Interviewer: What is the target?

Designer: An AAA family ATPase from Lentisphaerota, possibly a single domain of it. Our 63-residue minibinder meets a mostly helical site, with an aromatic and aliphatic patch flanked by arginines.

Interviewer: The target sequence is MMHRILIIGCCGAGKTTLARELGARLGLEPVHLDRLWWRPGWRERGREEFDAELAELLRRPEWILDGNFQRTLPERLKFADTVILLEYPRSRCLWNTFKRYFRYRGTSRPDVGEGCPERLNLPFLRYIWNYNRVTLPRVQAALEAAPAGCRIIRLASPAATAAFLKRFS

The starting binder is MTKEEQFKEMVEIIAEMLEESLQEVKDAAEDPDGSEEDVLEALEDYIEKAKTFAKTLKLFLAQ

How do they fit together?

Designer: Binder helix 1 lies against target Leu122, Leu125 and Trp129, and helix 2 covers Trp95, Phe98 and Phe102. Every residue we mention above position 63 is the target's. The structures and binding changes are all computed, and none is confirmed by measurement.

Interviewer: If we introduce p.Met17Lys, p.Glu20Lys and p.Lys49Gln, should we expect improvement?

Designer: No, expect a large decline, with no reliable pose. In helix 1, Met17 packs against target Leu94, Trp95 and Trp129, while Glu20 pairs with Arg90. Lysines would plausibly bury one charge and set another against that arginine. Helix 2's Lys49 rests on Trp95, but its share is unclear.

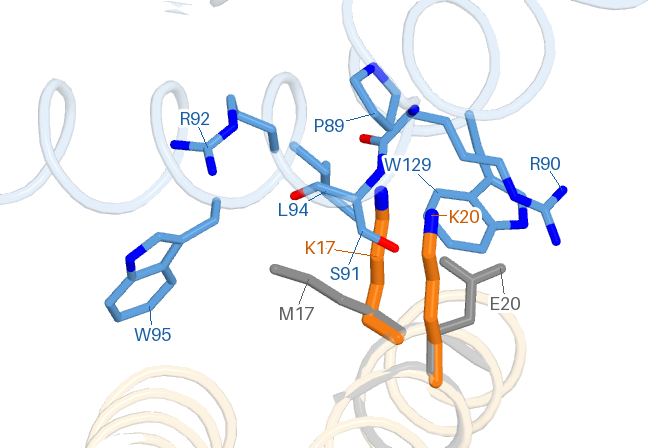
Mutations p.Met17Lys and p.Glu20Lys overlaid on the earlier pose near Arg90, Trp95 and Trp129, with old side chains gray, new ones orange and target residues blue. Each close-up shows one of several predicted models, with close polar atoms joined by dashes; the discussion ignores those that don't recur across predictions.

Interviewer: Would a variant with p.Glu9Lys, p.Glu48Val and p.Lys49Arg bind better or worse?

Designer: Far worse, by prediction, and it cannot be placed confidently. Helix 1's Glu9 forms a salt bridge with target Arg126, which lysine would probably repel. The other mutations both alter contacts with Trp95, so the blame may be shared.

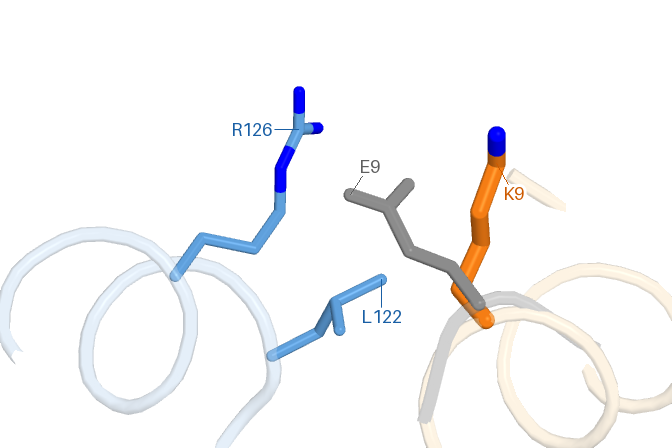
Mutation p.Glu9Lys beside target Leu122 and Arg126.

Interviewer: Is binding preserved, improved or reduced following p.Glu9Gln, p.Phe53Leu and p.Lys55Arg?

Designer: Reduced, in the model. Gln9 hydrogen-bonds to target Arg126 but lacks the charge for a salt bridge. In helix 2, Leu53 keeps Phe98 but loses Trp95, while Arg55 still meets Phe102. The losses seem to outweigh a new hydrogen bond from binder Gln63 to Leu120's backbone.

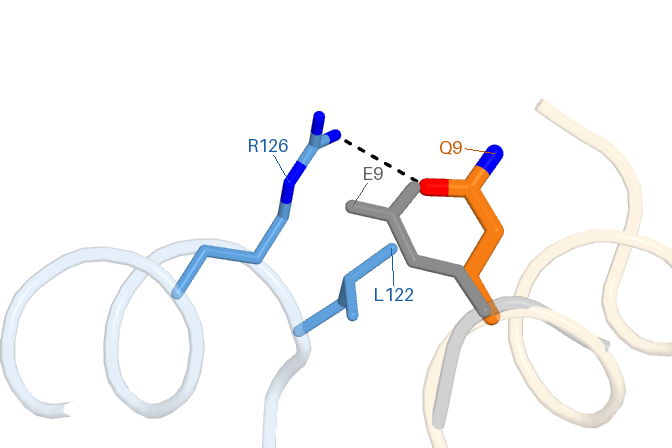
Mutation p.Glu9Gln with target Leu122 and Arg126.

Interviewer: How would you characterise the effect of p.Met17Ile with p.Lys55Arg?

Designer: Strongly unfavourable in prediction, leaving no dependable pose. Isoleucine is hydrophobic like methionine, but branches near the backbone and may fit poorly between target Trp95 and Trp129. Arg55 keeps its charge, so I suspect position 17, without proof.

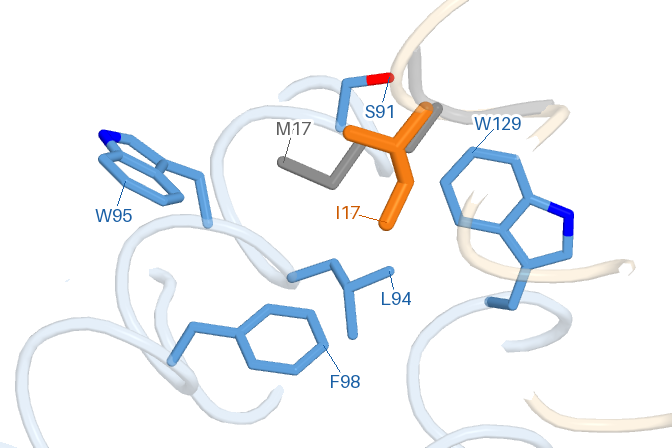
Mutation p.Met17Ile overlaid on the earlier pose, among target Leu94, Trp95 and Trp129.

Interviewer: For p.Ile13Gln with p.Phe53Leu, which way does binding move?

Designer: Steeply downward, we predict, and the placement is uncertain. Helix 1's Ile13 packs against target Leu125, Arg126 and Trp129. A polar amide there, plus a smaller residue facing Trp95, probably weakens the hydrophobic grip of both helices. We still keep the starting design.

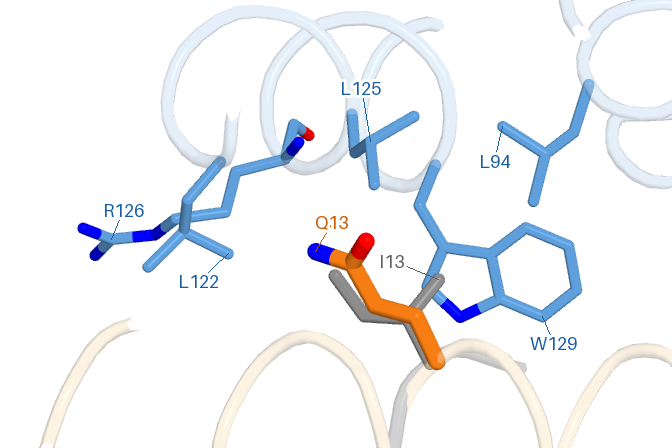
Mutation p.Ile13Gln overlaid on the earlier pose, near target Leu125, Arg126 and Trp129.

Interviewer: If we introduce p.Asp45Glu and p.Leu59Asp, should we expect improvement?

Designer: Yes, improvement is expected, and this becomes the working design. Late in helix 2, Leu59 lies against target Tyr101, Phe102 and Arg105. Aspartate instead hydrogen-bonds to Tyr101 and forms a salt bridge with Arg105, apparently suiting this polar rim. Helix 1 loses some contacts, while Met17 gains Phe98. Position 45 has no steady contact before or after, though Glu45 could still contribute.

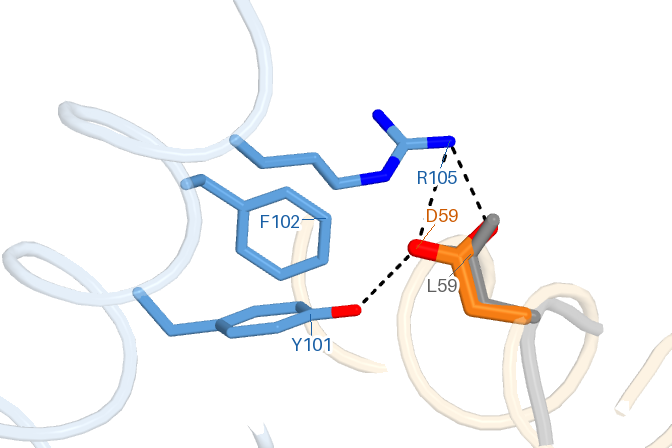
Mutation p.Leu59Asp beside target Tyr101, Phe102 and Arg105.

Interviewer: Would p.Glu9Arg with p.Glu20Lys bind better or worse than that working design?

Designer: Much worse, the prediction says, with no trustworthy pose. Glu9 pairs with target Arg126, and Glu20 now hydrogen-bonds to Ser91, beside Arg90. Reversing both charges likely makes helix 1 repel the site's arginines.

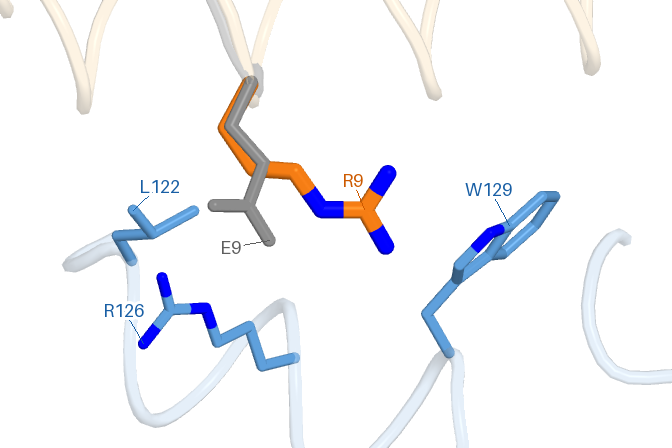
Mutation p.Glu9Arg overlaid on the earlier pose, near target Leu122, Arg126 and Trp129.

Interviewer: Is binding preserved, improved or reduced after p.Ile13Tyr and p.Glu45His?

Designer: Greatly reduced in the model, which finds no convincing arrangement. Ile13 sits against target Trp129, where tyrosine may be too bulky. His45 removes a negative charge near a basic site, although Glu45 has no steady partner here.

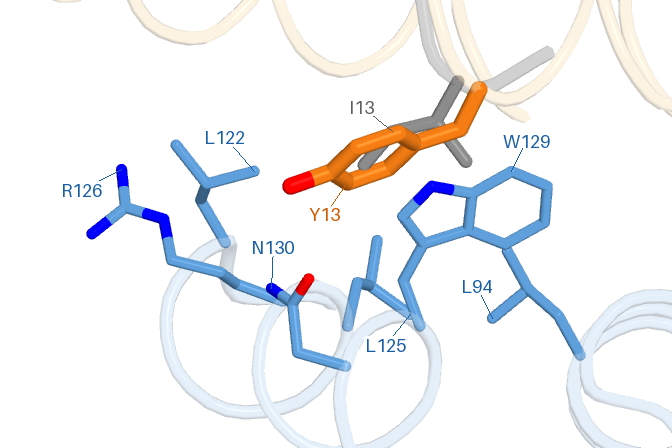
Mutation p.Ile13Tyr among target Leu94, Leu125 and Trp129.

Interviewer: What is the effect of p.Met10Phe with p.Glu20Asp?

Designer: Very unfavourable for predicted binding. In helix 1, Phe10 keeps methionine's contact with target Leu125 and adds Asn121 and Leu122. Asp20 retains the hydrogen bond to Ser91, and binder Glu16 gains one to Trp129. These contacts don't explain the decline.

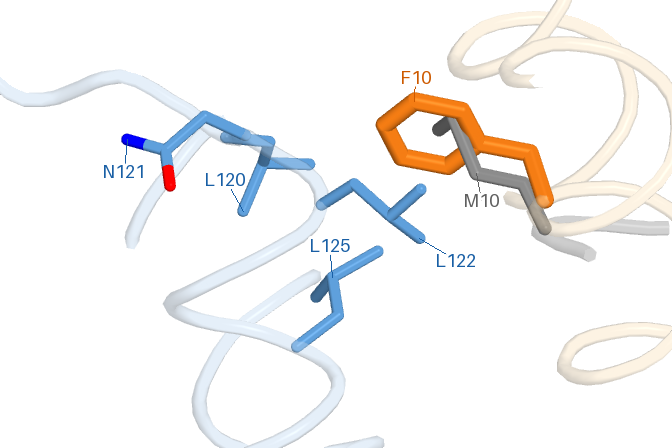
Mutation p.Met10Phe near target Asn121, Leu122 and Leu125.

Interviewer: Which direction does binding take with p.Glu20Arg and p.Lys55Tyr?

Designer: Sharply downward in prediction, with the pose unresolved. Arg20 replaces the hydrogen-bond partner of target Ser91 with a positive charge, probably unwelcome near Arg90. Tyr55 puts a ring where lysine lies on Phe102, and I can't separate the two effects.

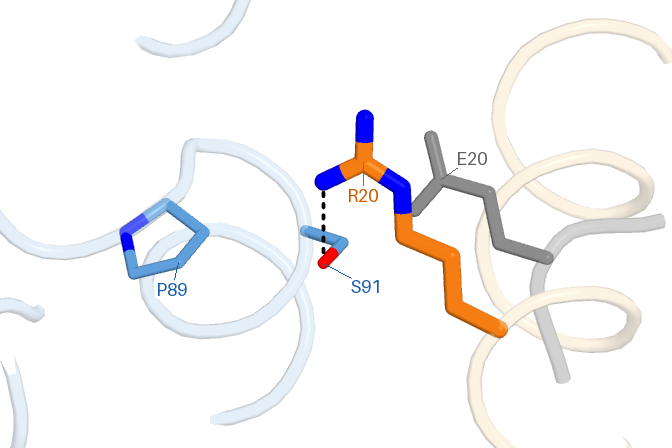
Mutation p.Glu20Arg beside target Pro89 and Ser91.

Interviewer: Should we expect improvement from p.Met1Gln and p.Ala54Lys?

Designer: Yes, binding is expected to improve, and both join the working design. In the N-terminal loop, Met1 packs on target Leu122, whereas glutamine's amide hydrogen-bonds to Arg126. Helix 2's position 54 has no steady target contact either way. The new bond may help, but neither mutation is tested alone.

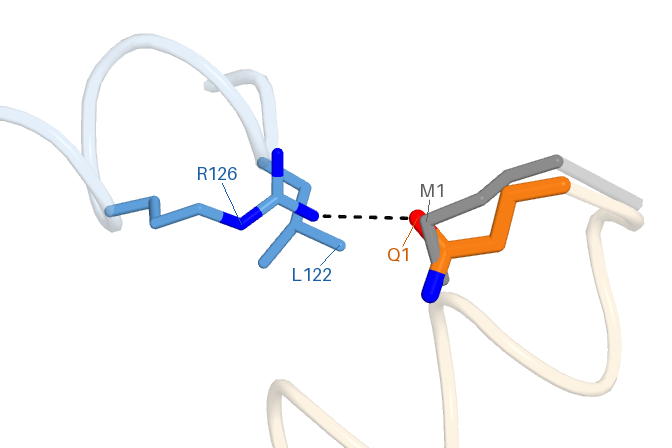
Mutation p.Met1Gln with target Leu122 and Arg126.

Interviewer: Would p.Glu16Ser with p.Phe53Pro bind better or worse?

Designer: Far worse, as modelled. Helix 1's Glu16 now pairs with target Arg90, and serine loses that bridge while still touching Trp129. Pro53 keeps Phe98, loses Trp95 and may distort helix 2. Glu20 also lets go of Ser91, and extra packing along helix 1 doesn't appear to compensate.

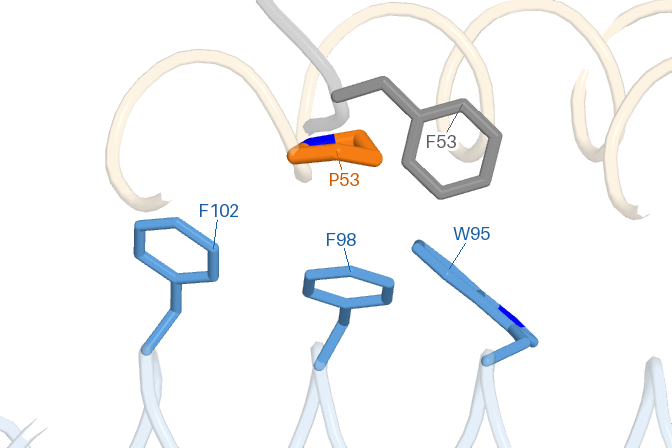
Mutation p.Phe53Pro near target Trp95, Phe98 and Phe102.

Interviewer: Is binding preserved, improved or reduced following p.Gln1His and p.Lys55Arg?

Designer: Predicted binding is preserved, and the working design stays. His1 loses the hydrogen bond to target Arg126, and binder Asp59 loses its bond to Tyr101, so neither seems essential. Arg55 still packs on Phe102, though close to the like-charged Arg105. Its apparent tolerance here points further toward isoleucine in the earlier p.Met17Ile variant.

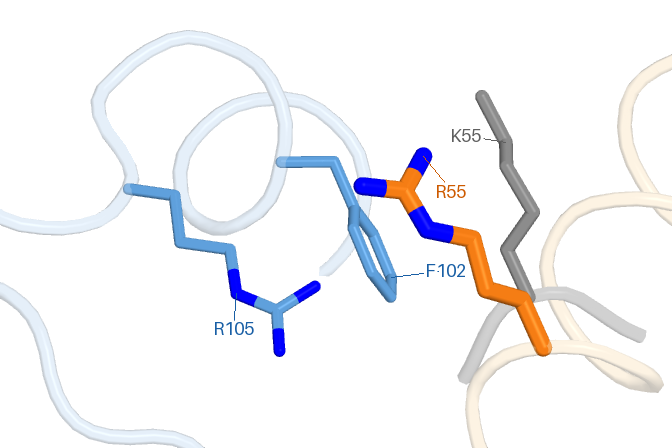
Mutation p.Lys55Arg beside target Phe102 and Arg105.

Interviewer: How would you characterise p.Glu20Arg with p.Asp59Leu?

Designer: Highly unfavourable, according to the prediction. Arg20 only grazes target Ser91, losing the hydrogen bond. Leu59 packs against Tyr101 and Phe102 but gives up the Tyr101 hydrogen bond and Arg105 salt bridge. Removing both acids probably spoils the charge match with the site.

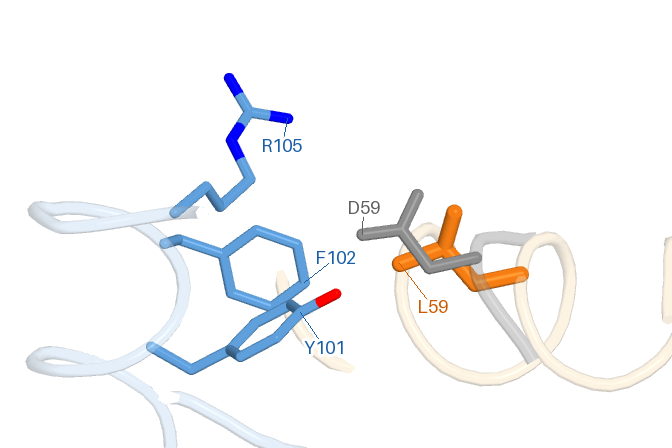
Mutation p.Asp59Leu with target Tyr101, Phe102 and Arg105.

Interviewer: For p.Met17Ser, p.Tyr46Phe and p.Lys49Gln, which way does binding move?

Designer: No meaningful change is predicted, so we don't adopt them. Ser17 keeps target Ser91 and Trp129 but loses Leu94, Trp95 and Phe98. Gln49 still rests on Trp95, helix 2's position 46 makes no steady contact, and Glu20 takes over Arg90 from Glu16. Methionine thus seems dispensable, and the trouble with lysine or isoleucine may be charge or shape.

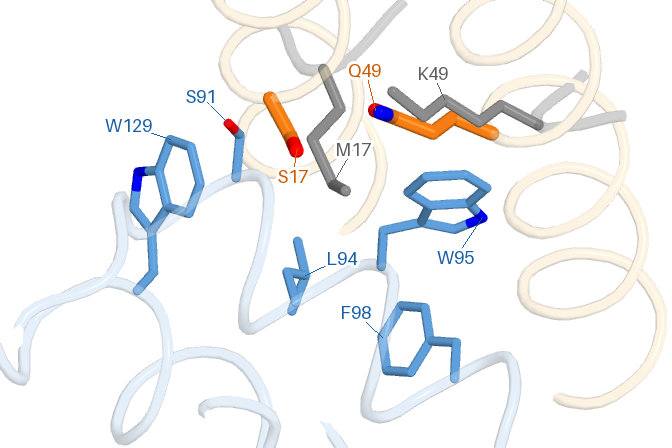
Mutations p.Met17Ser and p.Lys49Gln near target Trp95, Phe98 and Trp129.

Interviewer: If we introduce p.Met17Ser, p.Lys49Gln and p.Thr56Gly, should we expect improvement?

Designer: Yes, expect improvement, and all three are carried forward. Ser17 touches only target Trp129, and Gln49 stays on Trp95. In helix 2, Thr56 packs on Phe98 and Phe102, which glycine merely brushes. Meanwhile binder Met10 gains Leu122, Ile13 gains Leu94 and Ile14 gains Phe98, so smaller side chains may let the helices settle closer. Comparison with the previous variant points to Gly56, but position 46 differs too.

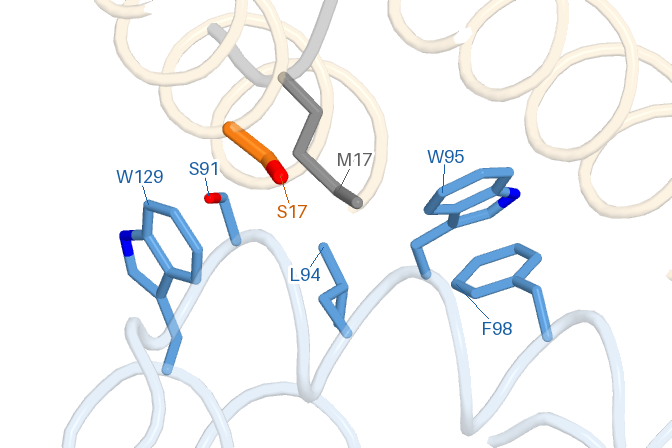
Mutation p.Met17Ser among target Leu94, Trp95, Phe98 and Trp129.

Interviewer: Which design is best overall?

Designer: That one, with a confidently modelled interface and far better predicted binding than the start. It carries p.Met1Gln, p.Met17Ser, p.Asp45Glu, p.Lys49Gln, p.Ala54Lys, p.Thr56Gly and p.Leu59Asp.

Its sequence is QTKEEQFKEMVEIIAESLEESLQEVKDAAEDPDGSEEDVLEALEEYIEQAKTFKKGLKDFLAQ

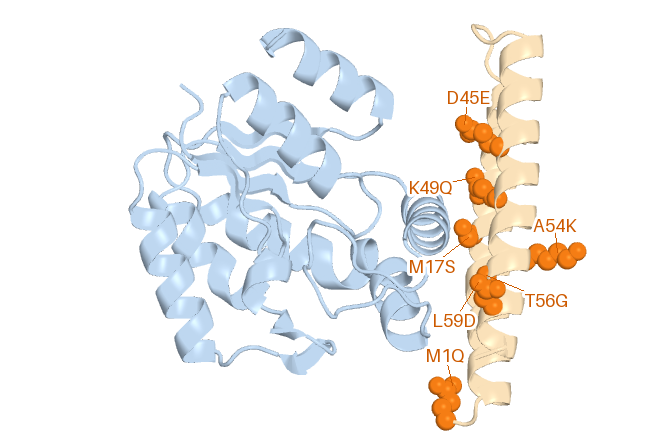
The whole final complex, with the target pale blue, the binder pale orange and side chains that differ from the start as orange spheres.

Interviewer: What does this target want from a binder?

Designer: The predictions favour a hydrophobic centre with an acidic rim. Binder Met10, Ile13, Ile14 and Phe53 cover target Leu122, Leu125, Trp129, Leu94, Trp95 and Phe98, while Thr52 and Lys55 lie on Phe102. Around them, Glu9 pairs with Arg126, Glu20 with Arg90, Asp59 with Arg105 and, in the final model, Glu45 with Arg92. Small residues at 17 and 56 do well together, alongside glutamines at 1 and 49.

The predictions disfavour positive charge at 9 or 20, lysine or isoleucine at 17, glutamine or tyrosine at 13, and leucine or proline at 53. Phe10 with Asp20 also fares badly despite added contacts. Because every variant combines mutations, each single-position preference remains an inference.